A binder for this site on a UspA domain-containing protein faces a mixed chemical problem. The edge of a β-strand offers backbone hydrogen bonds, a neighboring helix presents aromatic side chains, and charged residues border both.

Target sequence: MSTDPRIVVGVDGSPASEQALRWAIDYARAVHGTVHAVAAWEYPAFYGWSGPSVVPAEAFNPEELARQALAESIAKVAGEDPGVRITRSLVPGNAVQALLEAARGAALLVVGSRGLGGFSGVLLGSVSRHLVEHAPCPVTVVREGQAAE

Starting 72-residue minibinder: SHMTIERGDVVVDVEIIEKRPDYLWLDLIFRDKDPRNKNTQEFILKNASMDQFMEFLAPMVAAFRALVERNQ

In silico complex, binder last:
């Protein structure tokens, strides 16, 4: 079986996550590996629904929003020829659990230092601590501080 | 503790935040030797062994060079 390194990166549509994705692509190219981009989504919590308060038919569709954001981030960052194979997964549920599961067997888990709340709670600062403590592989946190200005 | 590693035109400043037998917490800053090139890249690398860090270093340098190339 091939042992090509798999680089897992969390993507939530934020500029920070896209910087992390860019770095993951560059790193994967250097190690002749692959990139696996993970986005997580959750249904909104509607605690307190005690009666006929029904969400309208045009209700928010978080899965489709996450799918679109993930596709847009990959298209923006990878361009015409990223030089590596990029796979993606769109996972229902908690972002931290999605990343931990995806990281099994991975060479490296890559996350941004912070997100702007793209998929509600994905890649927040406190999330990084939990990922480091429980990840089954090394974790690289890509920090903002460089810019093509 | 702090150390500096050179790889060609790339300098890597390494601050070791925590070190245990199978665990490193490093703060890494990548920069060019030429001060006219103002690109930098900062990382935290966690949950890696020393052997893994040494293996990661070359591809991290390559990723930094790709960043510099894009910004030129």
């Amino acid at each position: 079986m091939s042992t090509d390194p798999r680089i897992v990166v969390g993507v939530d549509g934020s500029p920070a996550s896209e910087q992390a994705l860019r770095w993951a692509i560059d790193y994967a190219r250097a190690v002749h590996g692959t990139v696996h981009a993970v986005a997580a989504w959750e249904y909104p919590a509607f605690y307190g629904w005690s009666g006929p308060s029904v969400v309208p038919a045009e209700a928010f569709n978080p899965e489709e929003l996450a799918r679109q954001a993930l596709a847009e981030s990959i298209a923006k960052v990878a361009g015409e020829d990223p030089g590596v194979r990029i796979t993606r997964s769109l996972v229902p549920g908690n972002a931290v659990q999605a990343l931990l599961e995806a990281a099994r067997g991975a060479a490296l888990l890559v996350v941004g230092s912070r997100g702007l709340g793209g998929f509600s709670g994905v890649l927040l600062g406190s999330v990084s601590r939990h990922l480091v403590e429980h990840a089954p592989c090394p974790v690289t946190v890509v920090r903002e501080g460089q810019a093509a200005e | 503790s702090h150390m500096t590693i050179e790889r060609g035109d790339v300098v890597v400043d390494v601050e070791i935040i925590e070190k245990r037998p199978d665990y490193l917490w490093l703060d890494l800053i990548f920069r060019d030797k030429d001060p006219r090139n103002k690109n930098t890249q900062e990382f935290i690398l966690k949950n890696a062994s020393m052997d893994q860090f040494m293996e990661f270093l070359a591809p991290m340098v390559a990723a930094f060079r790709a960043l510099v190339e894009r910004n030129q």

The binder lays its fourth strand along the target's strand edge and its helix against the target's helix. All structures and outcomes here are computed, not measured. Mutations are always in the binder, and each variant is compared with the working design, the best so far.

The first variant combines p.Phe43Met and p.Ala63Glu. Phe43, on the pairing strand, rests against target Trp23, Thr140 and Val142, while helical Ala63 meets target Trp23 and Asp26. The variant ranks far lower. Met43 loses Val142, and Glu63 puts a carboxylate beside Asp26, making charge repulsion a likely contributor.

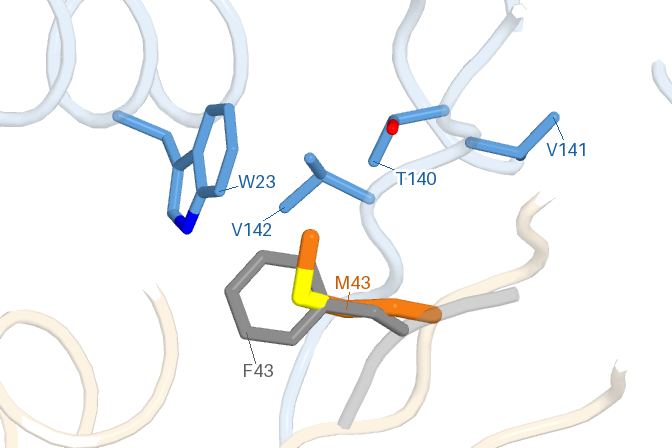
The p.Phe43Met site, with the old side chain in gray, the new one in orange, and target Trp23, Thr140 and Val142 in blue. Dashes in these pictures mark polar contacts in a single prediction; the text follows the consensus of the predictions, so the two can differ.

The mutations p.Asp27Pro and p.Glu42Lys replace acids on adjacent strands, both salt-bridged to target Arg143. The predicted effect is negative. Both bridges disappear, although Lys42 keeps the backbone hydrogen bond. Lysine may be unwelcome near arginine, and proline, which lacks an amide hydrogen, may disturb the binder's sheet.

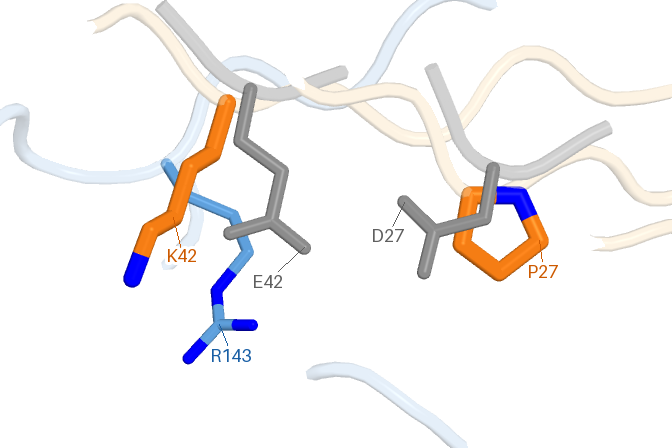
Mutations p.Asp27Pro and p.Glu42Lys with target Arg143.

In p.Ile44Phe with p.Pro59Val, the original isoleucine pairs with target Val141 and touches Arg143, while the helical proline sits against target Tyr27 and Val31. This variant is a poorer predicted binder. Val59 keeps those neighbors, but the binder shifts, and Phe44 pairs with target Val139 instead. The bulky ring may encourage a different strand register.

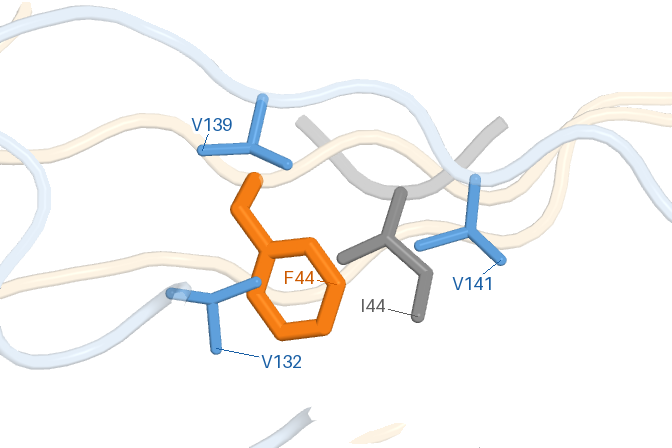
Mutation p.Ile44Phe, with the old binder overlaid on the new pose, near target Val132, Val139 and Val141.

Within the helix, p.Pro59Glu and p.Met60Phe alter the proline and its neighbor, which contacts target Trp23 and Tyr27. The calculation strongly disfavors the pair. No reliable complex emerges, so a charge against nonpolar surface and crowding by the ring are only possible explanations.

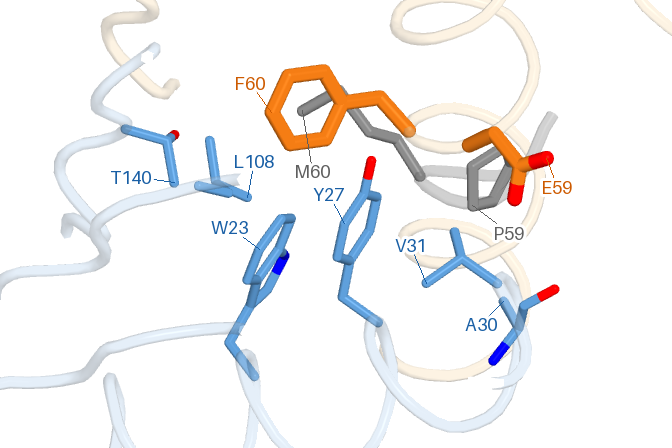
Mutations p.Pro59Glu and p.Met60Phe with target Trp23, Tyr27 and Val31.

Next come p.Glu42Asp and p.Asn47Val. Glu42 forms its salt bridge with target Arg143, and Asn47, at the strand's end, hydrogen-bonds to the backbone of target Ala135 and Cys137. The variant ranks far higher and becomes the working design. Asp42 keeps the backbone bond without the bridge, and Val47 has no lasting target contact. Elsewhere, binder Trp25, Leu45 and Lys46 gain packing against target Val132, Thr140 and Val139, respectively. The sheet may seat better, though neither mutation can be credited alone.

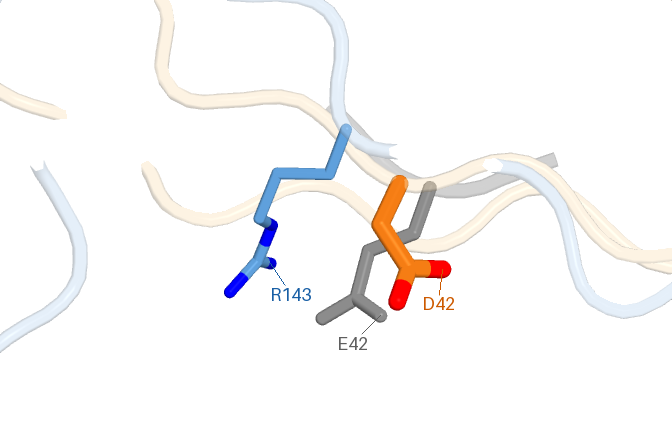
Mutation p.Glu42Asp beside target Arg143.

The pair p.Gln41Val and p.Pro59Leu changes a strand residue that grazes target Trp23 and the proline facing target Tyr27 and Val31. Its predicted effect is strongly negative. The binder cannot be placed with confidence, perhaps because leucine fits poorly where the compact proline sat.

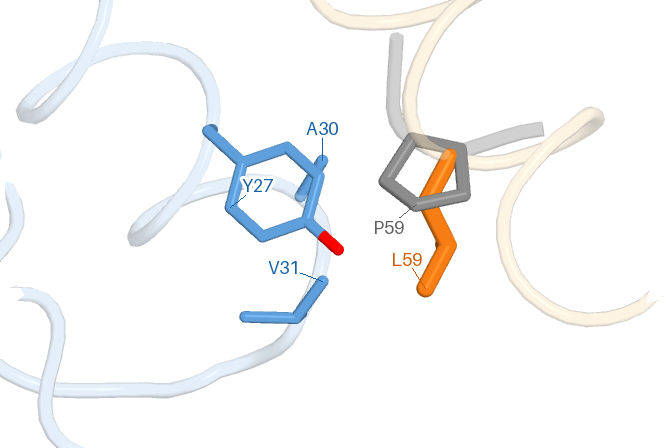
Mutation p.Pro59Leu with target Tyr27, Ala30 and Val31.

Another variant carries p.Pro59Ile and p.Ala66Arg, replacing the same proline and a helical alanine that lies against target Asp26. It is a much poorer predicted binder. There is no trustworthy arrangement to inspect, but both mutations add bulk where the helices may have little room.

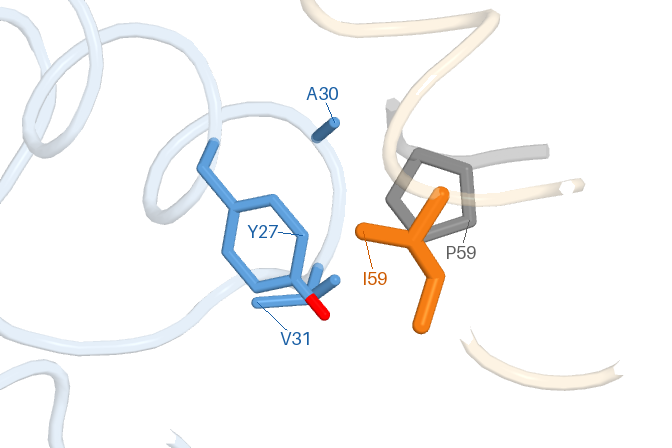
Mutation p.Pro59Ile with target Tyr27, Ala30 and Val31.

On the pairing strand, p.Phe43Tyr and p.Ile44Arg alter the ring touching target Trp23, Thr140 and Val142 and the side chain resting on target Val141. The ranking is essentially unchanged, and neither is kept. Tyr43 adds a hydrogen bond to Trp23, while Arg44 retains backbone pairing but loses packing and approaches the like charge of target Arg143. Gains and losses may cancel.

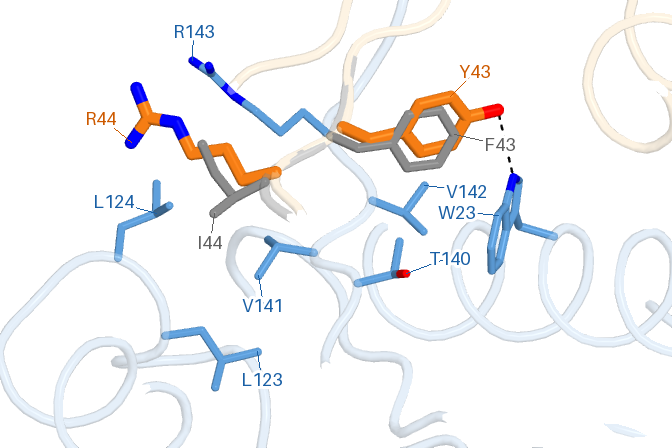
Mutations p.Phe43Tyr and p.Ile44Arg with target Trp23, Thr140, Val141 and Arg143.

With p.Gln41Trp and p.Ile44Thr, the contacts at issue are a glancing one with target Trp23 and packing against target Val141. The combination is computed to be unfavorable. Trp41 now lies against Trp23, but binder Ala63 loses that contact, and Thr44 keeps only its backbone bond. The indole may displace the helix, or threonine may cover the strand less well.

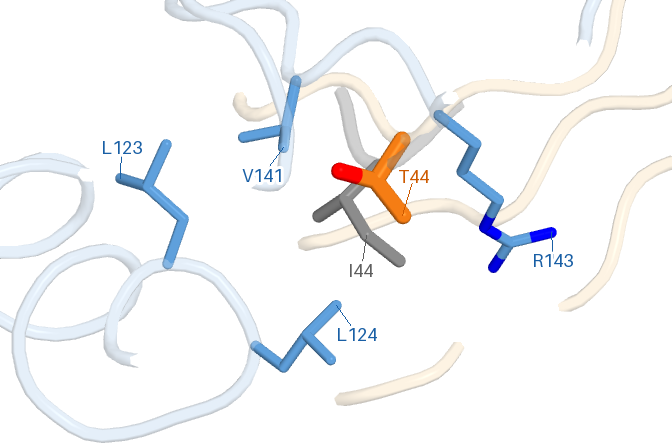
Mutation p.Ile44Thr with target Leu123, Leu124, Val141 and Arg143.

The mutations p.Pro59Trp and p.Asn71Val replace the proline beside target Tyr27 and Val31 and a residue near the helix end with no regular target partner. The variant ranks far lower. It yields no dependable binding geometry, and since only position 59 was in the interface, the large tryptophan is the likelier cause.

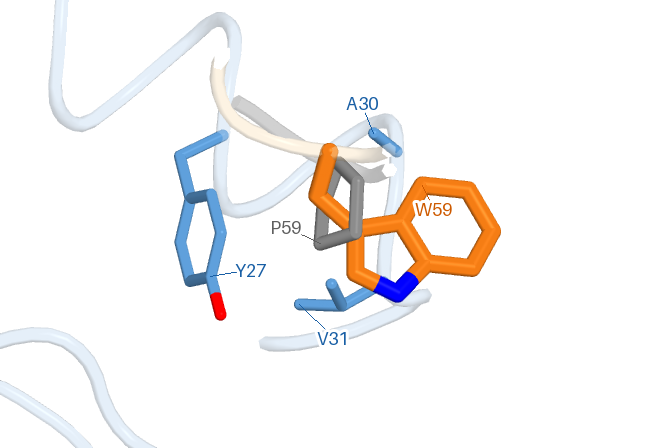
Mutation p.Pro59Trp with target Tyr27, Ala30 and Val31.

In p.Lys38Pro with p.Phe43Thr, the original loop lysine brushes target Gln146, and the phenylalanine spans target Trp23, Thr140 and Val142. The predicted effect is neutral, so the working design stands. Pro38 touches target Ala148, Thr43 contacts only Thr140, and binder Asp27 loses its bridge to target Arg143. Apparently neither the ring nor that bridge is essential, although the loop may compensate.

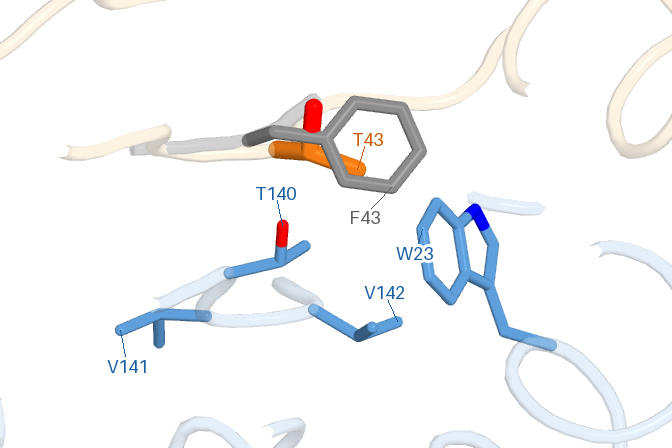
Mutation p.Phe43Thr with target Trp23, Thr140 and Val142.

Along the helix, p.Ala62Leu and p.Arg70His change an alanine just reaching target Ala30 and an arginine that lies against target Arg22 and forms a salt bridge with Asp26. The calculation disfavors this variant. Leu62 packs against Ala30 and His70 still meets Arg22, but the bridge is gone. A shorter, mostly neutral histidine probably cannot replace that charge pairing.

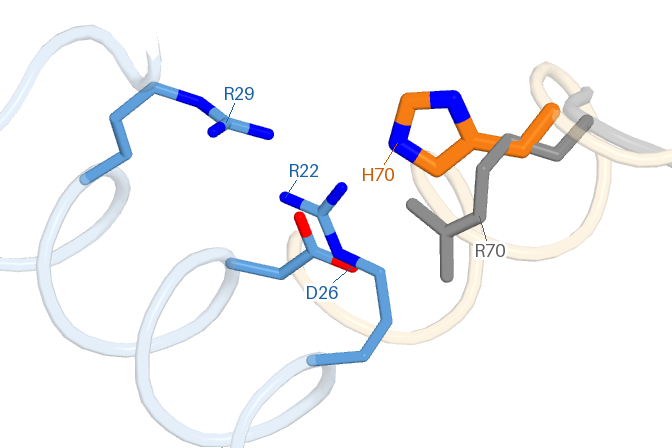
Mutation p.Arg70His with target Arg22, Asp26 and Arg29.

The next pair is p.Lys46His and p.Gln52Ile. Strand residue Lys46 packs against target Val132 and Val139 and hydrogen-bonds to the backbone of Val132 and Ala135, while helical Gln52 skims target Pro138. A poorer predicted binder results. His46 loses the Ala135 bond and Val139 packing, and Ile52 makes no consistent contact. Lysine's long, amine-tipped chain seems better suited to reaching these carbonyls.

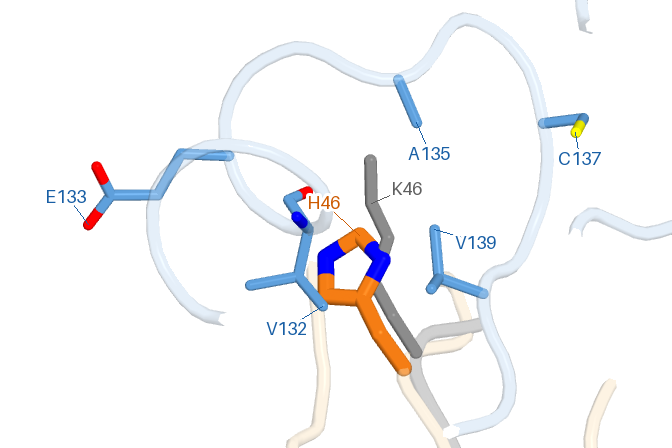
Mutation p.Lys46His with target Val132, Ala135 and Val139.

Two rings are exchanged in p.Phe43Asn and p.Phe56Met. Phe43 contacts target Trp23, Thr140 and Val142, and helical Phe56 contacts target Tyr27, Leu108 and Pro138. The pair is computed to be favorable and joins the working design. Asn43 still touches Trp23 and hydrogen-bonds to Thr140, while Met56 retains Leu108 and Pro138. Binder Gln41 and Ile44 gain hydrogen bonds to target Arg143 and Thr140, respectively, and Gln41 settles against Trp23. This polar network may outweigh the lost aromatic packing, though the two mutations' shares are unknown.

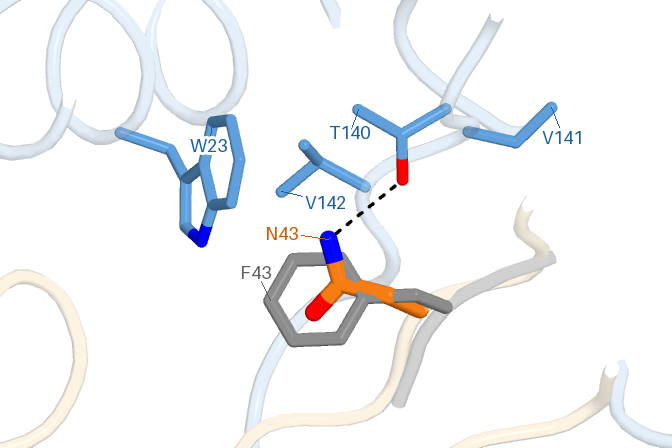
Mutation p.Phe43Asn with target Trp23, Thr140 and Val142.

The mutations p.Glu18Asp and p.Leu45Asn affect a second-strand salt bridge to target Arg129 and a fourth-strand contact with target Thr140. The variant ranks about level and is set aside. Asp18 loses the bridge, and Asn45 hydrogen-bonds to Thr140 as binder Asn43 and Ile44 cease to, suggesting that these groups compete for one partner.

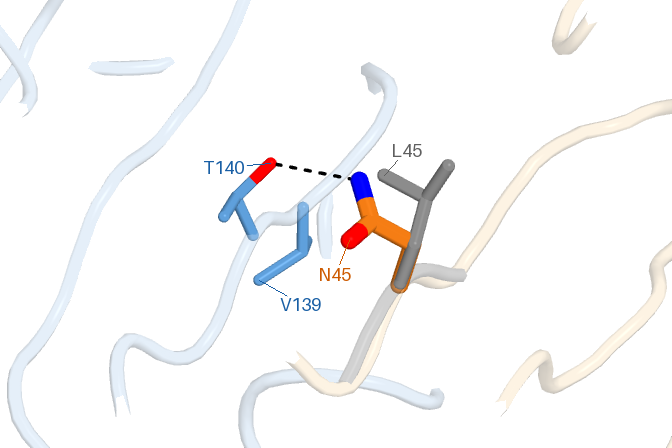
Mutation p.Leu45Asn with target Val139 and Thr140.

In p.Lys38Gln with p.Leu67Ile, the loop lysine only grazes target Ala147, and the helical leucine has no persistent target contact. The calculation shows no clear preference, and neither is adopted. Neither new side chain engages the target, and binder Thr40 loses a hydrogen bond to target Gln146, which appears to matter little.

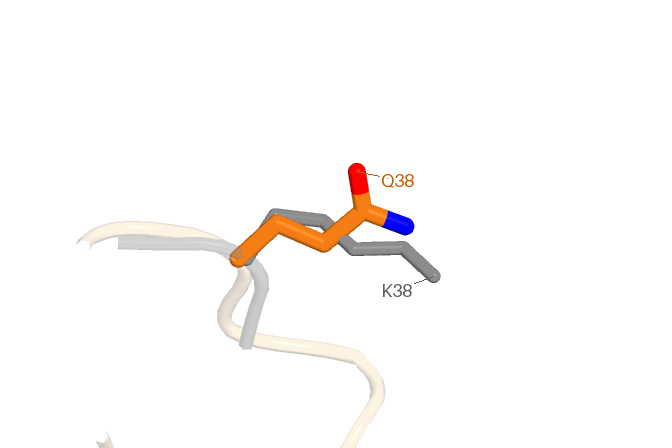
Mutation p.Lys38Gln, with no target residue near enough to draw.

The pair p.Asp42Ser and p.Ala62Lys replaces the aspartate paired with the backbone of target Arg143 and the alanine at the edge of target Ala30. Predicted binding is about the same, and the working design is retained. Ser42 adds a hydrogen bond to Arg143, and binder Lys62 and Pro59 pack against Ala30, but binder Ala63 leaves target Trp23. A negative charge at position 42 thus seems dispensable.

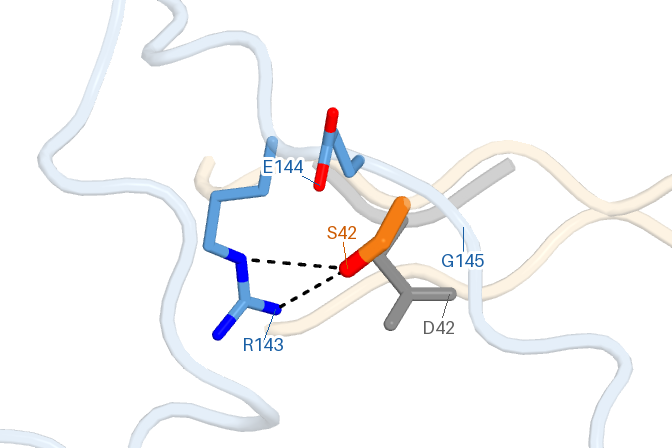
Mutation p.Asp42Ser with target Arg143, Glu144 and Gly145.

The best design overall carries p.Glu42Asp, p.Phe43Asn, p.Asn47Val and p.Phe56Met. It ranks far above the start, and its interface is predicted with confidence.

Final sequence: SHMTIERGDVVVDVEIIEKRPDYLWLDLIFRDKDPRNKNTQDNILKVASMDQFMEMLAPMVAAFRALVERNQ

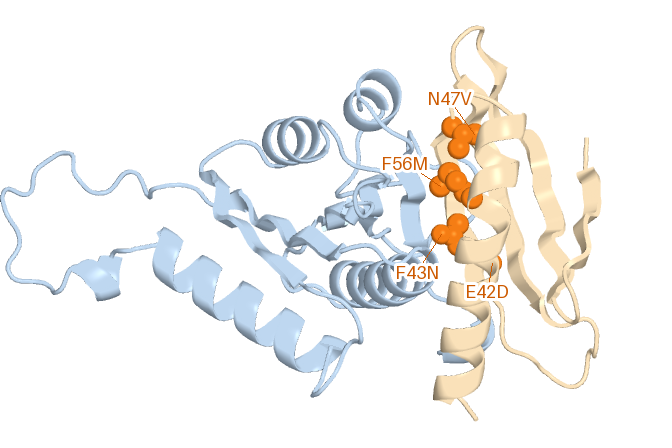
The final complex, with the target in pale blue, the binder in pale orange, and side chains that differ from the start as orange spheres.

For this target, the predictions favor a binder strand whose positions 42, 44 and 46 pair with the backbone of target Arg143, Val141 and Val139. Along it, they favor a short polar residue at 42, isoleucine at 44 and lysine at 46. Position 43 accepts either a ring or a small polar side chain. Valine at 47 and methionine at 56 belong to favored pairs, although neither is tested alone.

On the binder's helix, the preferred pattern is Pro59 against target Tyr27 and Val31, Met60 against target Trp23 and Tyr27, small residues at 63 and 66, and Arg70 reaching target Asp26. Every variant that replaces Pro59 ranks lower, most by a wide margin, though each also carries a second mutation. With the same caution, the predictions argue against an acid facing target Asp26, proline within the binder's third strand, lysine at 42 and a bulky ring at 44.